# Minibinder variants against a Bacillota zinc ribbon protein

A binder at this site had to cover a patch of greasy side chains while accommodating the amides, charges and backbone groups around it. Burying nonpolar surface is generally favorable, but a polar group that loses its water needs a new partner. The target was a putative zinc ribbon domain-containing protein from Bacillota, and its site combined a helical face with neighboring loops.

Target sequence: MEKVSMCQSCSLPFNEEHAHFIVKEADGSQSIYCTNCYKDGKFLQPNLTMEEMIEMLVPILGRSLGEEKAREELSRVIPTLERWRKENKGLRNP

Starting binder, a helical design of 84 residues: QHPKLKVAKTKQMAIFMGQIYIYMLYELVAEKGVNLKKEVREAEKEFEKKVEELKDEKDDEKFKEAMQDVFERLDKVDDEIKNN

Nobody measured binding here, and all structures and outcomes came from computational prediction. Each variant was made from the incumbent, the best design up to that point, and compared with it.

Variant 1. The best guess from the model was that D75M left binding about unchanged. Asp75, on the binder's fourth helix, had formed a salt bridge with target Arg63, whereas methionine found no lasting partner. Binder Tyr21 also lost its hydrogen bond to that arginine. The binder's nearby Asp78 and Asp79 may have supplied enough negative charge without it. The starting design remained the incumbent.

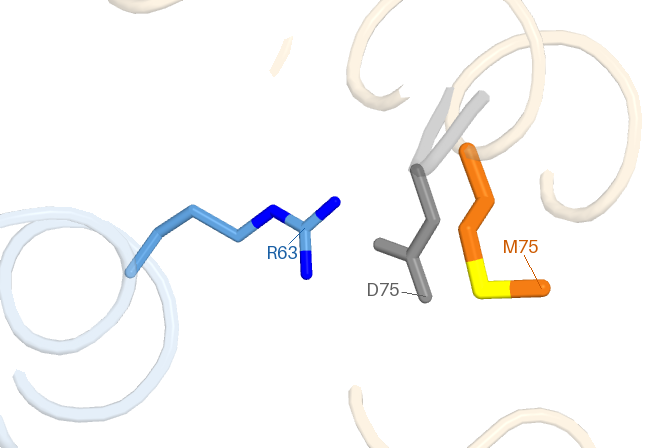
D75M beside target Arg63, with the old side chain in gray, the new one in orange and the target in blue. These views use one predicted model apiece and draw its polar contacts as dashes; the discussion ignores those that don't recur across predictions.

Variant 2. M17Y seemed to diminish predicted affinity and was dropped. Met17, on the binder's second helix, had rested against Met56 and Ile60 on the target's helical face. With tyrosine, the model gave no reliable arrangement, which suggested that a rigid ring fitted poorly where a flexible chain had lain.

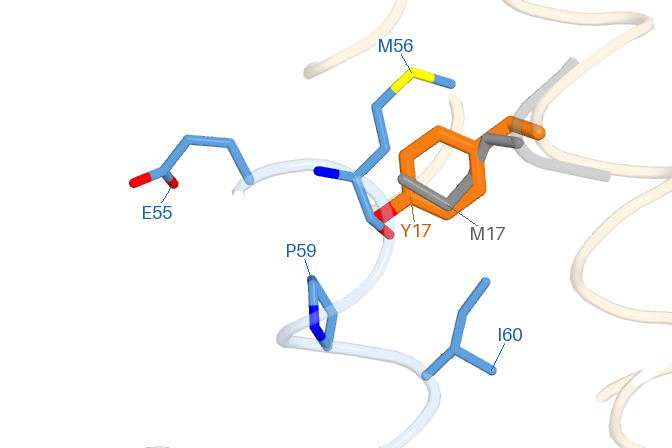
M17Y with target Glu55, Met56, Pro59 and Ile60.

Variant 3. For Y23L with D79Y, the prediction was a far looser binder than the incumbent. Binder Tyr23 had touched target Leu12, Phe21 and Cys34 and hydrogen-bonded to the Pro13 backbone, while binder Asp79 had paired with target Arg63. The variant could not be placed with confidence. Leucine lacks the ring and hydroxyl, and tyrosine lacks the charge, so either mutation could have been responsible. Neither was kept.

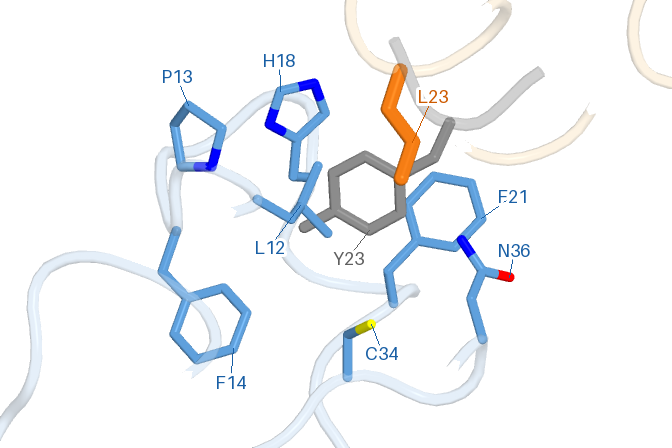
Y23L among target residues including Leu12, Pro13, Phe21 and Cys34.

Variant 4. The computed expectation was that Q19N with A30K strengthened binding. On the binder's second helix, Gln19 had leaned on target Asn36, which the shorter asparagine only grazed. Binder Lys30 kept alanine's contact with target Glu17 and added a salt bridge to it. Elsewhere, binder Val7, Gln12 and Phe16 gained contacts, while binder Tyr26 parted from target Phe21. The charge pair was a plausible contributor, but neither mutation was tested alone. Both were carried forward.

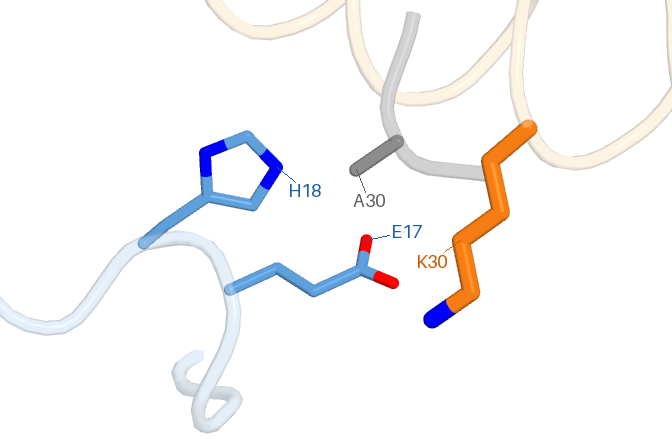
A30K near target Glu17 and His18.

Variant 5. F16D appeared to cut modelled affinity sharply and was discarded. Phe16, on the binder's second helix, had nestled among target Cys10, Asn36, Met53, Met56 and Leu57, bridging the loops and the helical face. No trustworthy complex emerged with aspartate. The likely problem was the loss of a broad nonpolar ring, perhaps compounded by placing a charge in greasy surroundings.

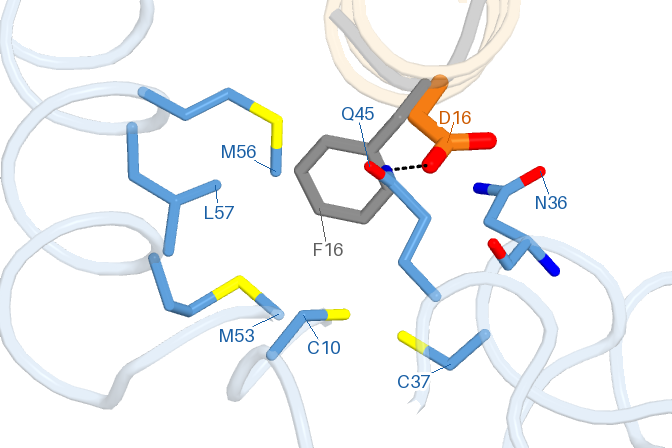
F16D among target residues including Cys10, Asn36, Met53, Met56 and Leu57.

Variant 6. K4G with D78Y gave a binder predicted to be looser than the incumbent. Lys4, on the binder's first helix, had lain against target Pro59 and Ile60 and hydrogen-bonded to the proline's backbone, but glycine hardly reached Pro59. Binder Tyr78 replaced aspartate's salt bridge to target Arg63 with packing and backbone hydrogen bonds to Arg63 and Ser64. The new contacts apparently did not cover the losses, though the two effects could not be separated. The incumbent stayed.

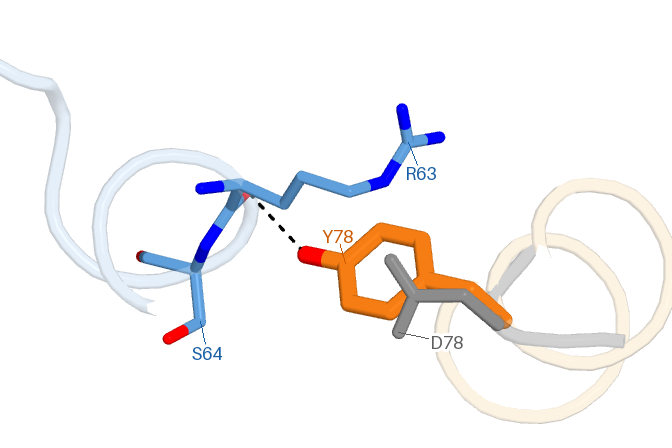
D78Y beside target Arg63 and Ser64.

Variant 7. By the model's estimate, K82A left binding much as it was. Lys82, on the binder's fourth helix, had hydrogen-bonded to target Ser64 and the Arg63 backbone, and alanine made no persistent contact. The lysine had also held a positive charge near the arginine, so relief from repulsion may have offset the lost bonds. The mutation was not adopted.

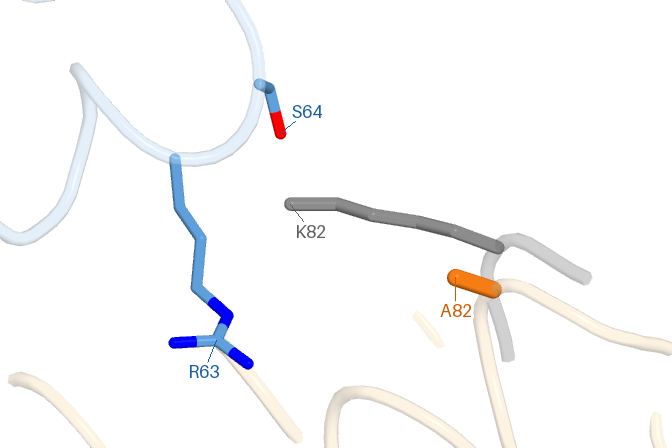
K82A with target Arg63 and Ser64.

Variant 8. Q12H seemed to lower computed affinity and was set aside. Gln12, on the binder's second helix, had packed against target Gln45, which histidine only brushed. Binder Val7 also lost contact with target Glu55, and binder Lys82 lost its hydrogen bond to target Ser64. A flexible amide may have followed this loop more easily than a ring could.

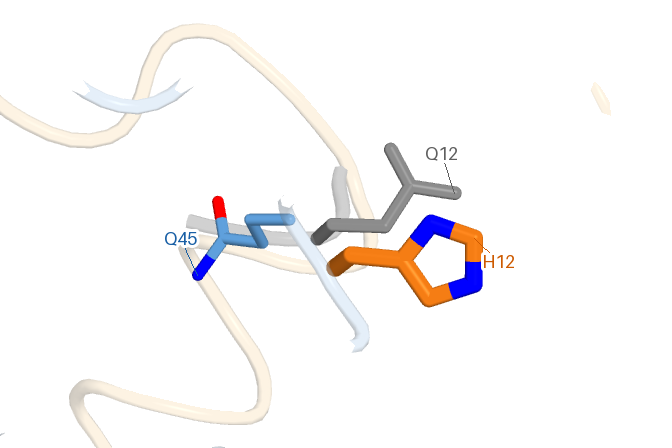
Q12H next to target Gln45.

Variant 9. For F16A with D79F, the modelled result was a much looser binder than the incumbent. Alanine removed the binder ring that had rested on target Met53, Met56 and Leu57, and phenylalanine removed a charge partner of target Arg63. The complex was too uncertain for new contacts to be read. The result agreed with F16D in suggesting a need for the ring, although D79F may have contributed. Both mutations were dropped.

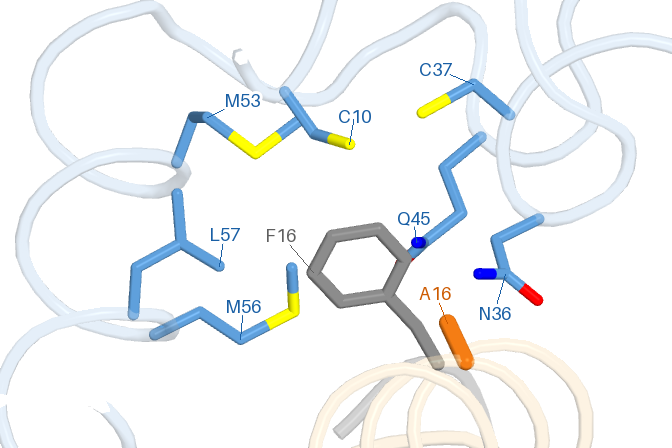
F16A among target residues including Cys10, Asn36, Met53, Met56 and Leu57.

Variant 10. The prediction was that M17F weakened binding greatly, and it was not retained. In the incumbent, binder Met17 touched target Met56, but phenylalanine yielded no dependable binding geometry. Because this ring has no hydroxyl, the earlier tyrosine result was hard to blame on polarity alone. Shape was the likelier cause.

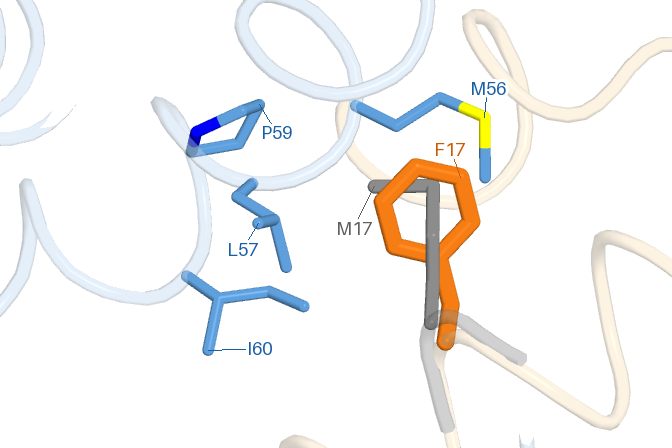
M17F facing target Met56, Leu57, Pro59 and Ile60.

Variant 11. M17W appeared to reduce predicted affinity severely, leaving the incumbent in place. Where binder Met17 had met target Met56, the position of tryptophan could not be established. All three aromatic replacements had fared poorly, consistent with a space against the target helix that admitted a slender chain but not a ring.

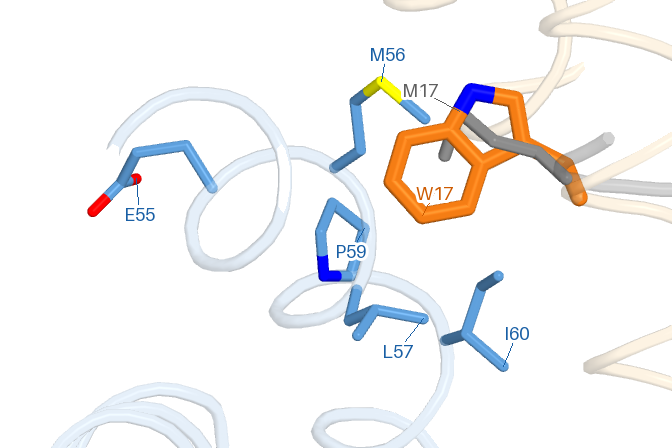
M17W with target Glu55, Met56, Leu57, Pro59 and Ile60.

Variant 12. I20H produced a binder computed to be tighter than the incumbent. Ile20, on the binder's second helix, had contacted target Leu12, Asn36, Leu57 and Ile60. Histidine kept the nonpolar partners and touched Cys10 in place of Asn36. Binder Phe16 gained a backbone hydrogen bond to target Asn36, and binder Met24 reached target Pro13. Histidine showed no hydrogen bond of its own to the target, so its flat shape may have been the advantage. I20H was carried forward.

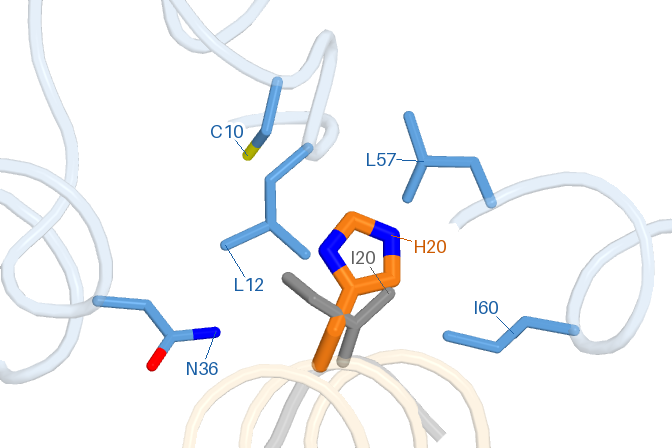
I20H among target Cys10, Leu12, Asn36, Leu57 and Ile60.

Variant 13. The model's guess was that E44V weakened binding substantially. Neither glutamate nor valine at this position on the binder's third helix had a stable contact with the target. Other contacts shifted: binder Asp75 lost its salt bridge to target Arg63, while binder His20 gained a hydrogen bond to target Asn36. These changes did not explain so large a loss, though valine's low helix propensity might have disturbed the binder's fold. Glu44 was retained.

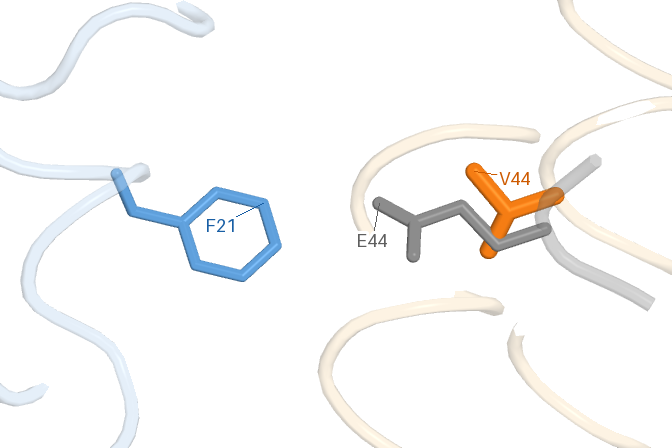
E44V with target Phe21.

Variant 14. K4M seemed to enhance predicted affinity and joined the incumbent. Binder Lys4 had packed against target Pro59 and Ile60 and hydrogen-bonded to the Pro59 backbone, but its charge lay near target Arg63. Methionine gave up the hydrogen bond, kept the packing and extended it to Arg63. A long neutral chain probably suited this spot because it covered the surface without repelling the arginine.

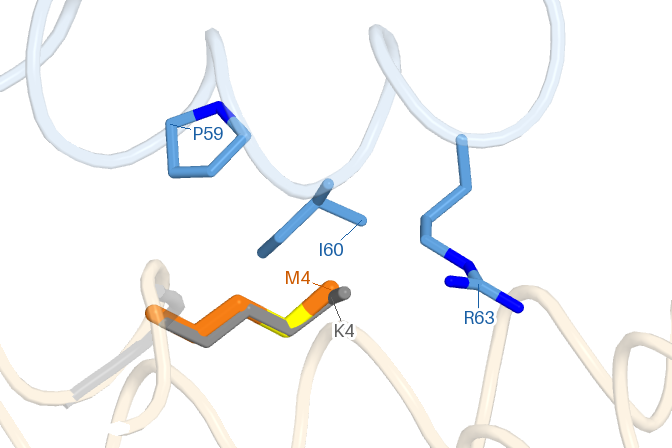
K4M beside target Pro59, Ile60 and Arg63.

Variant 15. With D78L, the binder was expected to be far looser than the incumbent. Binder Asp78 had formed a salt bridge with target Arg63, whereas leucine merely lay against it. Binder Asp75 also lost packing and a backbone hydrogen bond there. New contacts to the arginine from binder His2 and Met24 apparently could not substitute, and the mutation was rejected.

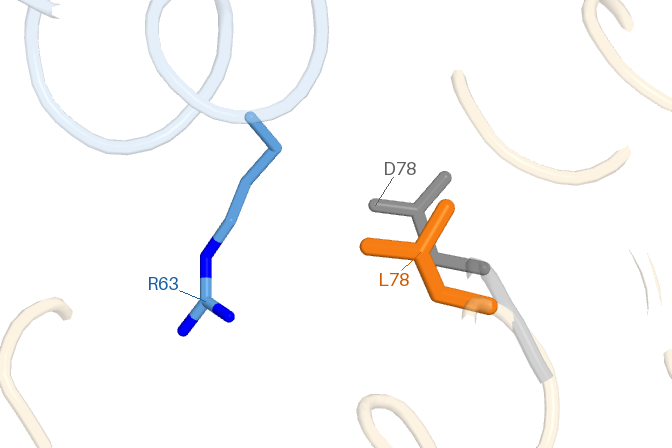
D78L next to target Arg63.

Variant 16. The computed estimate was that I15H left binding essentially unchanged. Ile15, on the binder's second helix, had only skimmed target Asn36, and histidine had no consistent partner. Binder Glu27 gained a hydrogen bond to target His18, while binder Gln12 lost one to the backbone of target Leu44. The position seemed peripheral, and the incumbent stood.

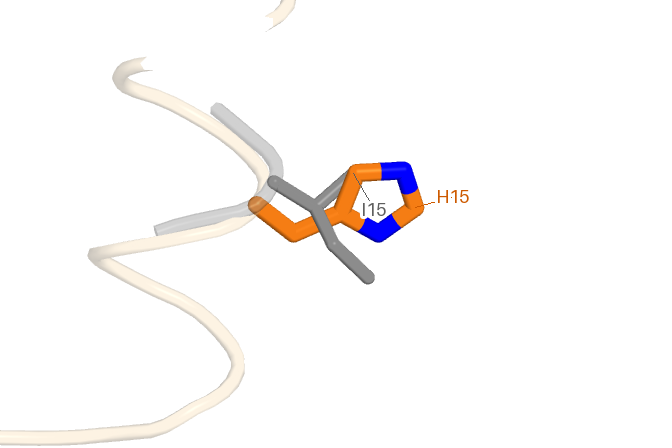
I15H on the binder, with no target residue near enough to draw.

Variant 17. M4R with D78A appeared to diminish modelled affinity greatly. Binder Arg4 hydrogen-bonded to the backbone of target Pro59, but it lost methionine's contact with Ile60 and returned a positive charge to the vicinity of Arg63. Binder Ala78 scarcely reached that target arginine, with which aspartate had formed a salt bridge. Both mutations plausibly worsened the local charge balance, in unknown shares, and neither was kept.

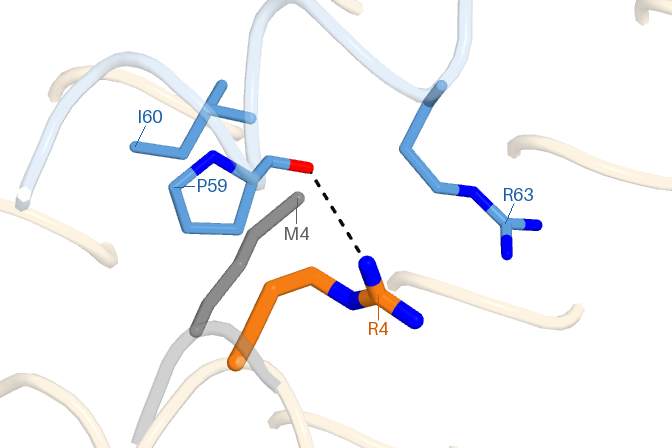
M4R with target Pro59, Ile60 and Arg63.

Variant 18. For Q12I with M13Y, the prediction was a looser binder than the incumbent. Binder Gln12 had hydrogen-bonded to the backbone of target Leu44 and rested on Gln45, and isoleucine made only glancing contact with either. Binder Tyr13 kept methionine's contact with target Met56 and added Gln45 and Leu48. The lost amide may have outweighed the added packing, or the ring may itself have been unfavorable. The pair was dropped.

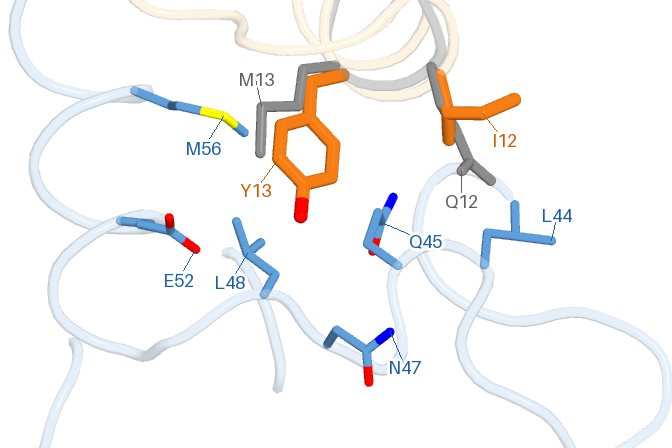
Q12I and M13Y near target residues including Leu44, Gln45, Leu48 and Met56.

Variant 19. The model indicated that D78E weakened binding by a wide margin, so aspartate stayed. Binder Glu78 preserved the salt bridge to target Arg63 and also packed against it, so its own contacts did not explain the result. Farther away, binder Val7, Gln12 and Met24 lost contacts with target Met56, Leu44 and Pro13, respectively. The extra methylene may have shifted how the whole binder sat.

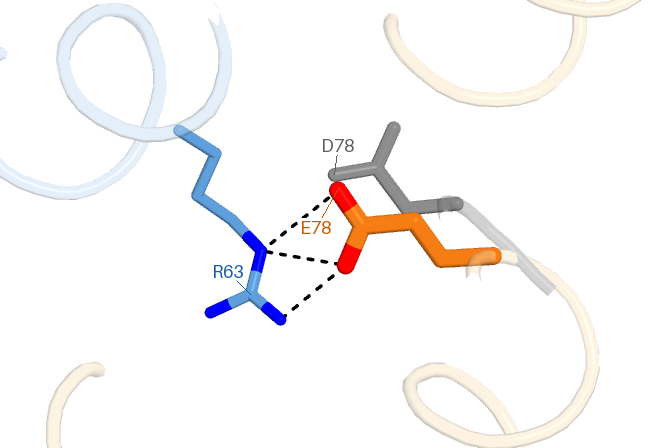
D78E beside target Arg63.

The best design overall was variant 14, which carried K4M, Q19N, I20H and A30K. It ranked far above the start in predicted binding, and its interface was modelled with confidence.

Final sequence: QHPMLKVAKTKQMAIFMGNHYIYMLYELVKEKGVNLKKEVREAEKEFEKKVEELKDEKDDEKFKEAMQDVFERLDKVDDEIKNN

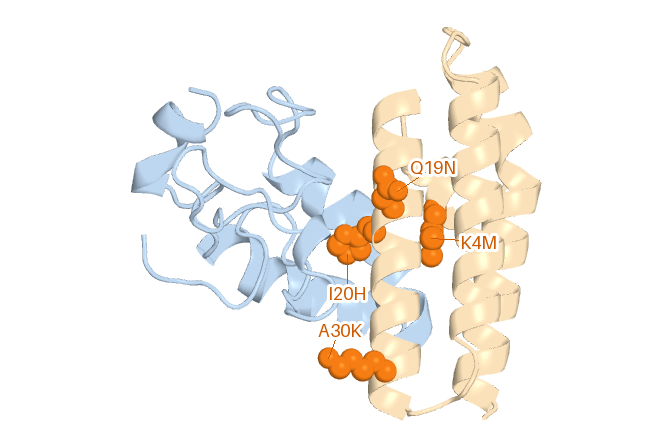
The final complex, with the target in pale blue, the binder in pale orange and the side chains that differ from the start as orange spheres.

The predictions favored a binder whose second helix fitted closely between the target's helical face and loops. On that binder helix they preferred phenylalanine at 16 against the target's methionine-rich patch, flexible methionine over any tested aromatic at 17, and histidine over isoleucine at 20. Toward the target's loops, the favored design kept binder Gln12 and Tyr23, each combining packing with a hydrogen bond to the target backbone, although Tyr23 was never changed alone. Binder Asn19 and Lys30 were supported only as a pair. In the final model, Asn19 hydrogen-bonded to target Asn36, while the Lys30 salt bridge was no longer evident.

Around target Arg63, the predictions favored a long neutral side chain at binder position 4 and specifically aspartate at 78. Binder Asp79 also paired with that arginine, though its contribution was not isolated, whereas binder Asp75 and Lys82, like the peripheral Ile15, each tolerated the replacement tried. The binder changes to avoid were removing the ring at 16, adding one at 17, replacing the amide at 12, placing positive charge at 4, putting valine at 44 despite its lack of steady target contact, and exchanging Asp78 even for glutamate.